Designing an antibody Fv against an FtsK gamma domain-containing protein

The target was an FtsK gamma domain-containing protein from a Dehalococcoidia bacterium: MERCEPTALPELVVSFEDTSDADGSISNSNNGDSLFEQAASLAHSQKTLSVSLLQRRLRIGYPRAARLMDELEDEGIVGAGEPGKPRPVL

The starting Fv, with heavy (HC) and light (LC) chains each numbered sequentially, was: VH: EVQLQQSGPELVKPGASVKMSCKASGYIFRLYYMHWVKQKPGQGLEWIGYINNYNGDTKYNEKFKGKATLTSDKSSSTAYMELSSLTSEDSAVYYCARLGGIGYWGQGTLVTVSA VL: DIVMTQSPATLSVTPGDRVSLSCRASQSISDRVHWYRQKSHESPRLLIKYASTLVSGIPSRFSGSGSGSDFTLSINSVEPEDVGVYYCQNGMELPFTFGSGTKLEIK

The predicted pose of the binder on its target:
């Protein structure tokens, strides 16, 4: 609860509460694409990827963008990097 | 729960091609890269490449460019690898895998190239 | 390409021994090393990710350490089921590369 500002990040809070609203989120993604799909698609078009770029392009808060970046690294889509710095796209 | 089920063993002649499959279940296939790894009998592991199941893009180890072709079918949750112009050096077990920090592997497909 | 050098090539031990397996990367890869065990006639199984993070379901007798270019997998008290070949993997950059393996066997 306190780690996620409820009013400041309603779409992220809704996602944390097991709602399906995140898949059609206000981020203005292509309809039908999950947030991870959009992040992975964006990663492919870049040489490097930053959390700030994820935030801007997906219209999401930092905590969710940071989790997406970690998921991208776990799957080998992006390489290692220092926190707060762009990651190489593999 | 996560399962990668690979196609059965192949006995093939030099110069031919072979296409093997890797059917995924227990997760959303299109969200994850599929990697392929070669292991010659009694030897270590070599990374072949990956396919991005979301958009079909691929990346290959330079050693395998021209040898391996990776494709996938989102509707069947299946990844494929085709090996061309087979030689005895291609006799190996081939694994599909979700690599990185996750570590799910298929059971392997044995390819035997016999003159 | 990052070369991963493992030693020793073969390690023969008695159940209950404490063992350490070495892996060295040809350049710094931070903590981006993963460790696998492959039992005879099986696919590799991930044991340790990111140098030191034990994967869920792997016995606590396994541990990993190191950073930069020198990494160690340790087994506190070897059991007969631990027989197999252990591989380290560069997870830092493509192409992903594996060490040549350390075969662990029981005397």
């Amino acid at each position: 609860m306190e780690r996620c500002e409820p009013t400041a990040l309603p779409e992220l809070v809704v996602s944390f509460e097991d709602t399906s609203d995140a898949d059609g989120s206000i981020s203005n993604s292509n309809n039908g694409d999950s947030l991870f799909e959009q992040a992975a698609s964006l990663a492919h078009s870049q040489k490097t990827l930053s959390v700030s770029l994820l935030q801007r392009r997906l219209r999401i808060g930092y905590p969710r963008a940071a989790r997406l970046m970690d998921e991208l690294e776990d799957e080998g889509i992006v390489g290692a990097g220092e926190p707060g710095k762009p990651r190489p796209v593999l | 729960e996560v399962q990668l089920q690979q196609s059965g063993p192949e006995l093939v002649k030099p110069g031919a091609s072979v296409k093997m499959s890797c059917k995924a279940s227990g997760y959303i296939f299109r969200l994850y890269y599929m990697h392929w790894v070669k292991q010659k009998p009694g030897q270590g592991l070599e990374w072949i490449g990956y396919i991005n199941n979301y958009n079909g893009d691929t990346k290959y180890n330079e050693k395998f460019k021209g040898k391996a072709t990776l494709t996938s079918d989102k509707s069947s949750s299946t990844a494929y690898m085709e090996l061309s112009s087979l030689t005895s050096e291609d006799s190996a077990v081939y694994y599909c895998a979700r690599l990185g920090g996750i570590g799910y592997w298929g059971q392997g497909t044995l390819v035997t190239v016999s003159a | 390409d990052i070369v991963m050098t493992q030693s020793p090539a073969t390690l023969s031990v008695t159940p209950g021994d404490r063992v350490s397996l070495s892996c060295r990367a040809s350049q710094s890869i931070s903590d981006r090393v993963h460790w696998y065990r492959q039992k005879s006639h099986e696919s590799p199984r991930l044991l340790i990710k990111y140098a030191s993070t034990l994967v869920s379901g792997i016995p606590s007798r396994f541990s990993g350490s190191g950073s930069g270019s020198d990494f160690t997998l340790s087994i506190n008290s070897v059991e007969p089921e631990d027989v197999g070949v252990y591989y380290c993997q560069n997870g830092m950059e493509l192409p992903f590369t594996f060490g040549s393996g350390t075969k662990l066997e029981i005397k």

All structures and binding outcomes described here were predicted by computer, and none was measured.

The first mutant, HC Y32H, was predicted to be neutral for binding relative to the starting design, which remained the reference, meaning the best design so far. In CDR-H1, the tyrosine had rested against target E75. Histidine kept that contact, added a hydrogen bond to E75 and reached target F36, while HC Y50 stopped packing against target L90. The local gains may have been offset by that loss.

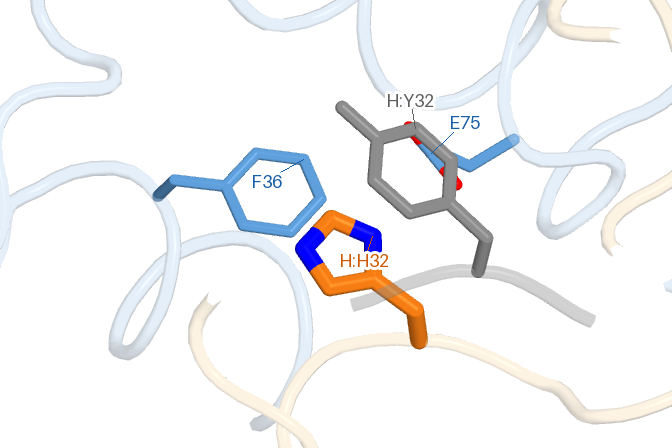
HC Y32H beside target F36 and E75, with the old side chain in gray, the new one in orange and target residues in blue. Each close-up shows one of several predicted models, with close polar atoms joined by dashes; the text counts only contacts that most of the models share.

With HC G100Y, binding was expected to stay level with the reference. This CDR-H3 glycine had only grazed target D74, whereas tyrosine lay across target D74, E75 and G76. The binder shifted, however, losing the packing of HC Y50 on target L90 and of HC I102 on target D74. The large ring seemed to trade old contacts for new ones.

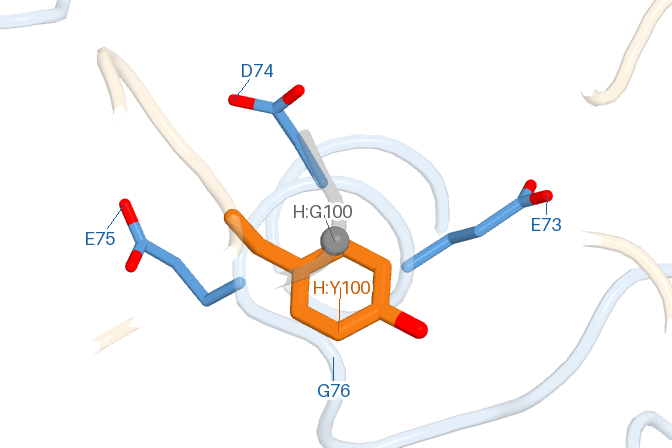
HC G100Y near target E73, D74, E75 and G76, with the old binder laid onto the new pose.

The sequence containing HC L31F + G100L bound the target with about the same predicted tightness. In the reference, HC L31 of CDR-H1 leaned on target E37, and HC G100 hardly met target D74. The mutant could not be placed reliably on the target, so contacts could not explain what either larger hydrophobic side chain did.

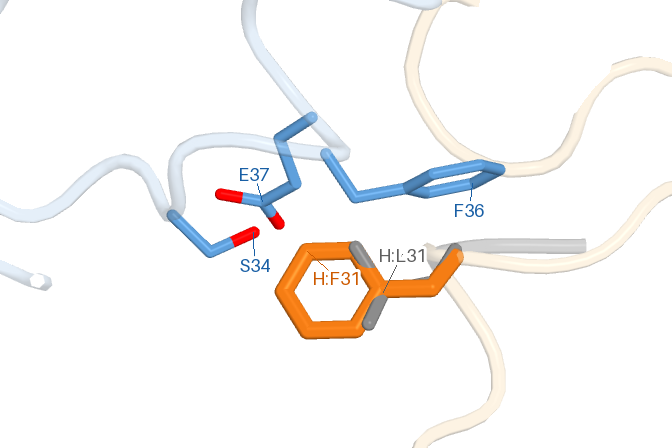
HC L31F laid onto the earlier design's pose, near target S34, F36 and E37.

HC R30K was computed to be neutral for binding. The CDR-H1 arginine had made no consistent contact with the target, and lysine preserved its positive charge. The mutant's pose was uncertain, but the result suited a conservative replacement at a position contributing little.

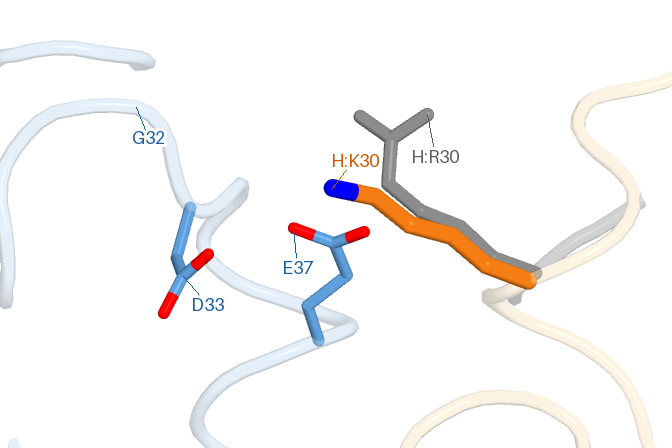
HC R30K laid onto the earlier design's pose, near target G32, D33 and E37.

With HC R30N, expected binding again matched the reference. Although the pose moved, asparagine engaged the target no more steadily than arginine had. Together with the lysine mutant, this suggested that neither length nor positive charge mattered much here.

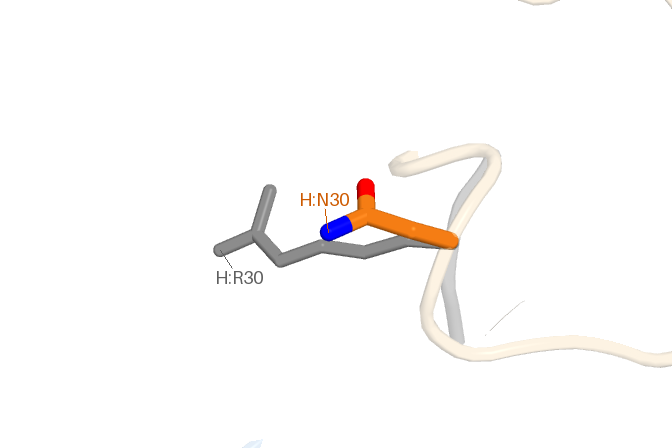
HC R30N with the old binder laid onto the new pose and no target residue near enough to draw.

The sequence containing HC D57Y + I102T was predicted to bind more tightly, and it became the reference. HC position 57, in CDR-H2, had no steady target contact as either aspartate or tyrosine. In CDR-H3, threonine sat against target D74 and E75 as isoleucine had, although the pose shifted. These contacts did not explain the gain. Removing a negative charge might have helped against an acidic target, as might placing a more polar residue beside its carboxylates, but neither replacement was tested alone.

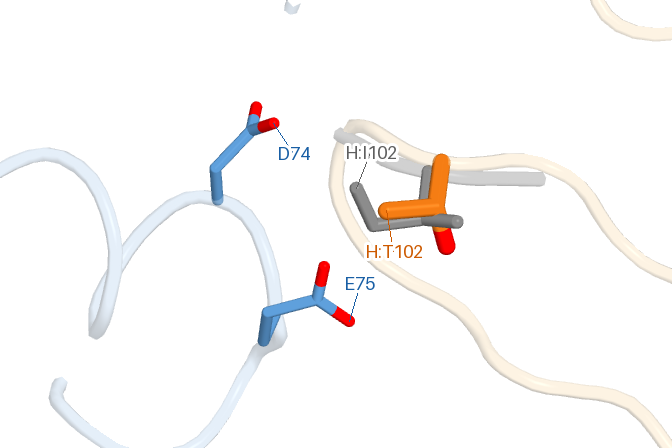
HC I102T beside target D74 and E75, with the old binder laid onto the new pose.

HC L99R was strongly favorable for predicted binding and was carried forward. The CDR-H3 leucine had only brushed target D74, E75 and G76. Arginine hydrogen-bonded to the backbone of target E73 and D74 and packed against E75 and G76. This stretch ends a target helix, where exposed carbonyl oxygens and nearby acidic side chains probably suited a long, positively charged hydrogen-bond donor.

The binder also settled into a different pose. The backbone hydrogen bond with target D74 passed from HC G101 to HC G100, and LC K49 and LC Y50 came to pack against D74. HC Y50 lost its hydrogen bond to the target L90 backbone, and HC Y54 left target S41. The benefit may therefore have come from the rearrangement around D74 as well as from the arginine's own bonds.

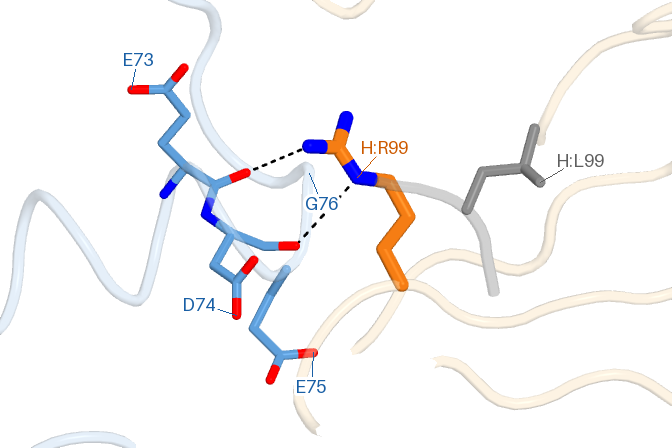
HC L99R beside target E73, D74, E75 and G76.

With LC M92Y, binding was expected to stay level with the new reference. The CDR-L3 methionine had scarcely reached target A80, and tyrosine packed against it. Elsewhere, HC R30 gained a salt bridge with target E37, while HC I28 lost its contact with E37 and the HC L31 backbone lost its hydrogen bond to target H44. The changes appeared to balance, and methionine was retained.

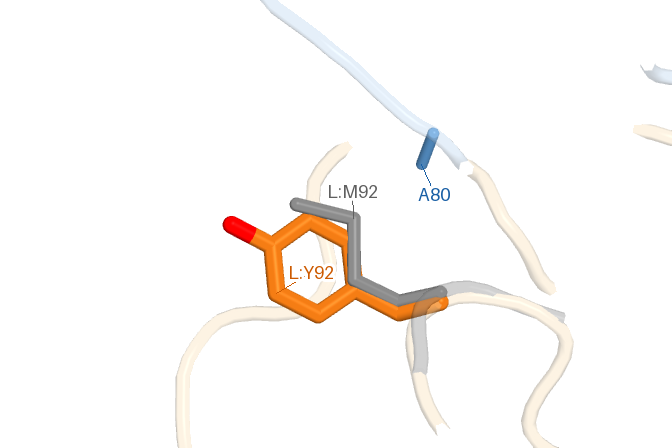
LC M92Y beside target A80.

The sequence containing HC Y54F bound with essentially unchanged predicted tightness and was not adopted. At this CDR-H2 position, tyrosine and phenylalanine both rested against target H44. The ring was apparently enough for that contact, with the hydroxyl adding little.

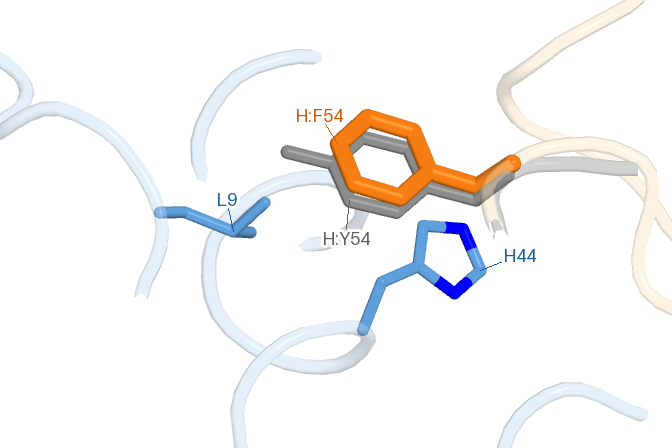
HC Y54F near target L9 and H44, with the old binder laid onto the new pose.

HC N52E was predicted to be strongly unfavorable for binding. The CDR-H2 asparagine had touched target H44 and L90 only lightly, and the mutant had no reliable pose, so the contacts left the size of the loss unexplained. A longer, negatively charged side chain may have fitted poorly beside L90, the last residue of the target chain as modelled.

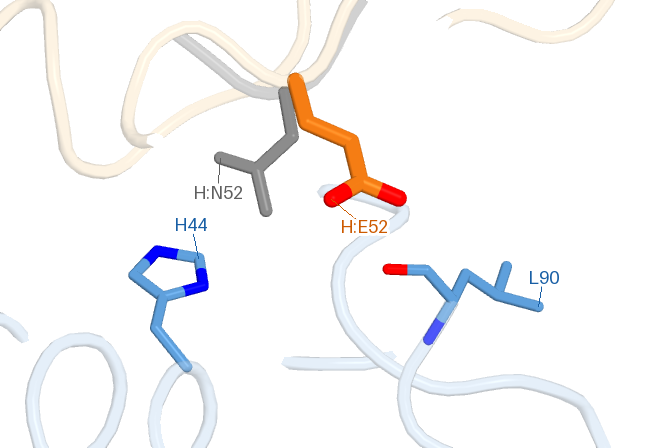
HC N52E near target H44 and L90.

With HC Y33L, binding was expected to increase, and this mutant became the reference. The CDR-H1 tyrosine had packed against target H44, I77 and L90 and hydrogen-bonded to the L90 backbone. Leucine kept only the packing on L90, but HC N52 now formed a hydrogen bond to that backbone. The smaller side chain plausibly let the asparagine approach, showing how a residue could give up contacts while the interface as a whole improved.

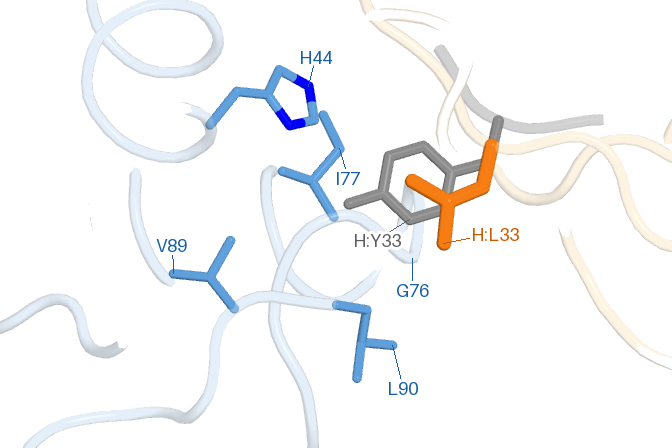
HC Y33L among target H44, G76, I77, V89 and L90.

The sequence containing HC N52L was predicted to bind far more loosely. In the reference, the asparagine hydrogen-bonded to target H44 and to the L90 backbone. Leucine, whose side chain cannot form such bonds, simply packed against L90. HC L33 moved from target L90 to G76, and the HC G101 backbone gained a hydrogen bond to target D74. These changes apparently could not make up for losing the small polar amide.

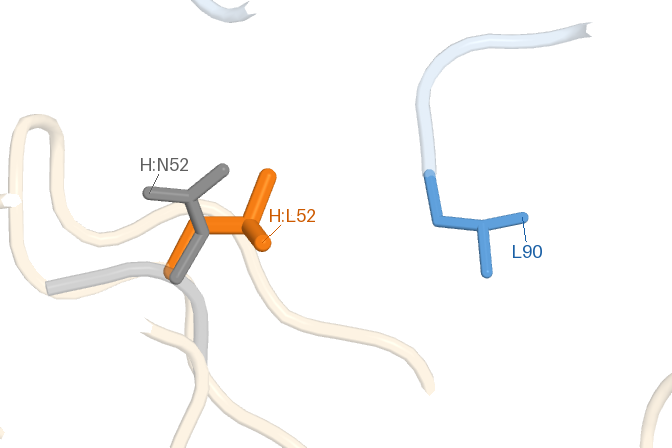
HC N52L beside target L90, with the old binder laid onto the new pose.

HC G100E was strongly unfavorable for computed binding. Glycine had formed a backbone-to-backbone hydrogen bond with target D74, whereas glutamate held no steady contact. Repulsion from target D74 and E75 was a likely cause, since uncharged tyrosine and leucine had been tolerated here, the latter alongside HC L31F. Those mutants preceded the rearrangement that came with HC L99R, however, so the newer pose might also have required glycine's small size or flexibility.

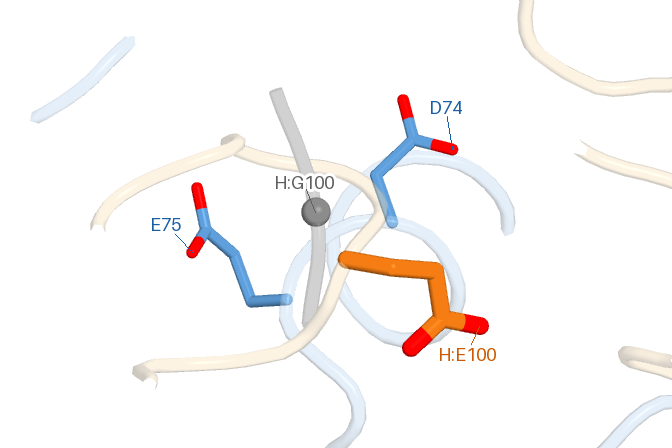
HC G100E near target D74 and E75.

With HC L33W + N52G, binding was expected to fall far below the reference. In a shifted pose, tryptophan reached target H44 and I77 as well as L90, the leucine's partner. Glycine lost the asparagine's hydrogen bonds to target H44 and the L90 backbone. The result agreed with the other losses at HC position 52, although the bulky tryptophan may have contributed, and the two effects could not be separated.

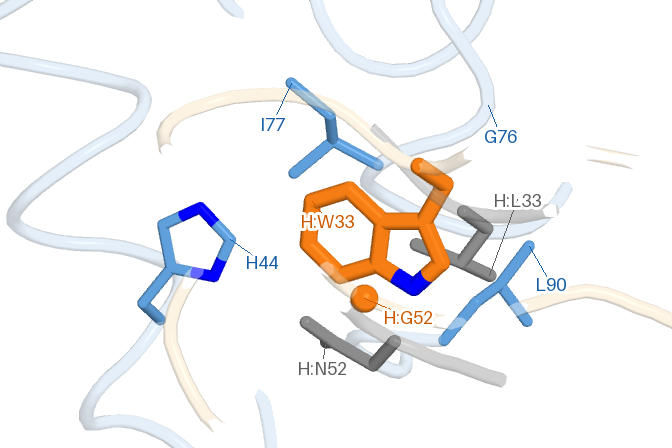
HC L33W + N52G among target H44, G76, I77 and L90.

The sequence containing HC R99Q was predicted to bind much more loosely. Arginine had hydrogen-bonded to the target E73 backbone and lain against E75 and G76, but no dependable pose emerged for glutamine. Because both nonpolar leucine and polar glutamine fared far worse than arginine, the position probably needed its charge, its reach or its guanidinium group.

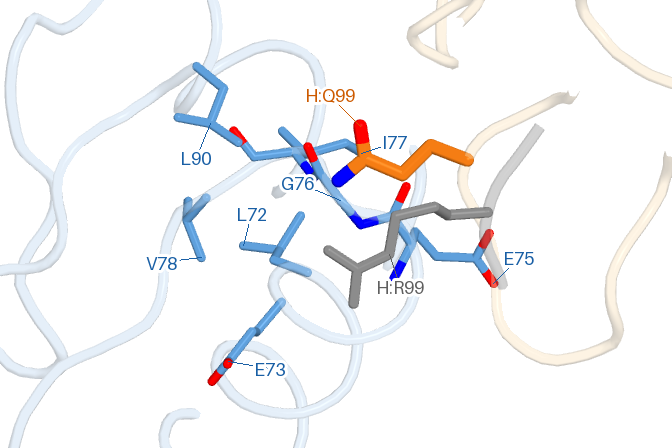
HC R99Q laid onto the earlier design's pose, with nearby target residues including E73, E75, G76 and I77.

HC Y32K was unfavorable for predicted binding, and tyrosine was kept. Lysine preserved the packing against target F36 and E75 and even added a salt bridge to E75, so the contacts alone did not account for the loss. Histidine had been tolerated in the starting design, which suggested that an aromatic ring suited the space beside F36 better than a flexible, charged chain.

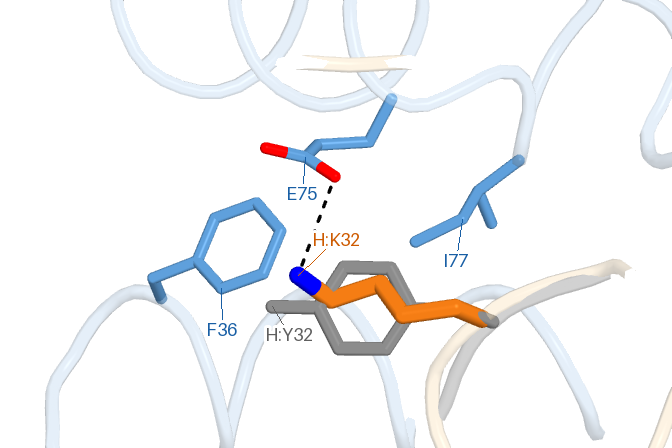
HC Y32K beside target F36, E75 and I77.

The best design overall carried HC Y33L + D57Y + L99R + I102T with an unchanged LC. It was predicted to bind far better than the start, and its interface was modelled with confidence.

Its sequence was: VH: EVQLQQSGPELVKPGASVKMSCKASGYIFRLYLMHWVKQKPGQGLEWIGYINNYNGYTKYNEKFKGKATLTSDKSSSTAYMELSSLTSEDSAVYYCARRGGTGYWGQGTLVTVSA VL: DIVMTQSPATLSVTPGDRVSLSCRASQSISDRVHWYRQKSHESPRLLIKYASTLVSGIPSRFSGSGSGSDFTLSINSVEPEDVGVYYCQNGMELPFTFGSGTKLEIK

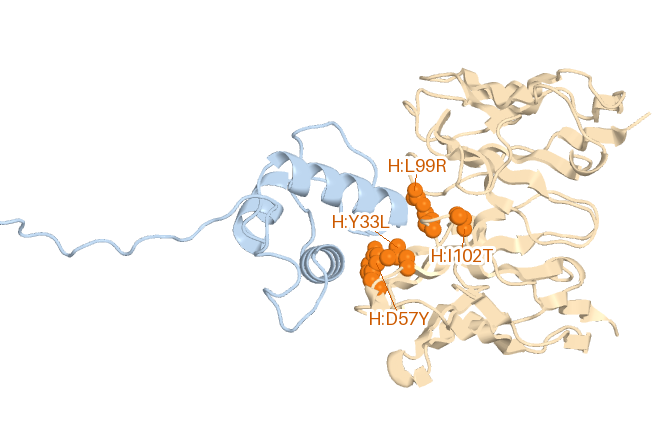
The whole final complex, with the target in pale blue, the binder in pale orange and the side chains that differ from the start as orange spheres.

Taken together, the predictions favored a binder that met the acidic helix end at target E73 to G76 with positive charge and hydrogen bonds. Arginine at HC 99 bonded to the target backbone there, and glycine at HC 100 made a backbone bond with D74. Around them, though never varied, HC R98, LC R32 and LC K49 formed salt bridges with target E75, E73 and D74 respectively, and LC Y50 also held D74. The pair HC Y57 and T102 was favored, with their separate roles unresolved.

At target H44 and L90, the predictions favored a hydrogen-bonding asparagine at HC 52 beside a moderately sized leucine at HC 33. HC Y50 supplied further packing, as did HC 54, where tyrosine and phenylalanine served about equally. Along target F36 to A40, HC I28 and L31 provided aliphatic contacts, and an aromatic ring was preferred at HC 32. The predictions argued against glutamate at HC 52 or 100, against giving up HC N52 or R99, and against assuming that extra packing or another salt bridge would by itself improve a design.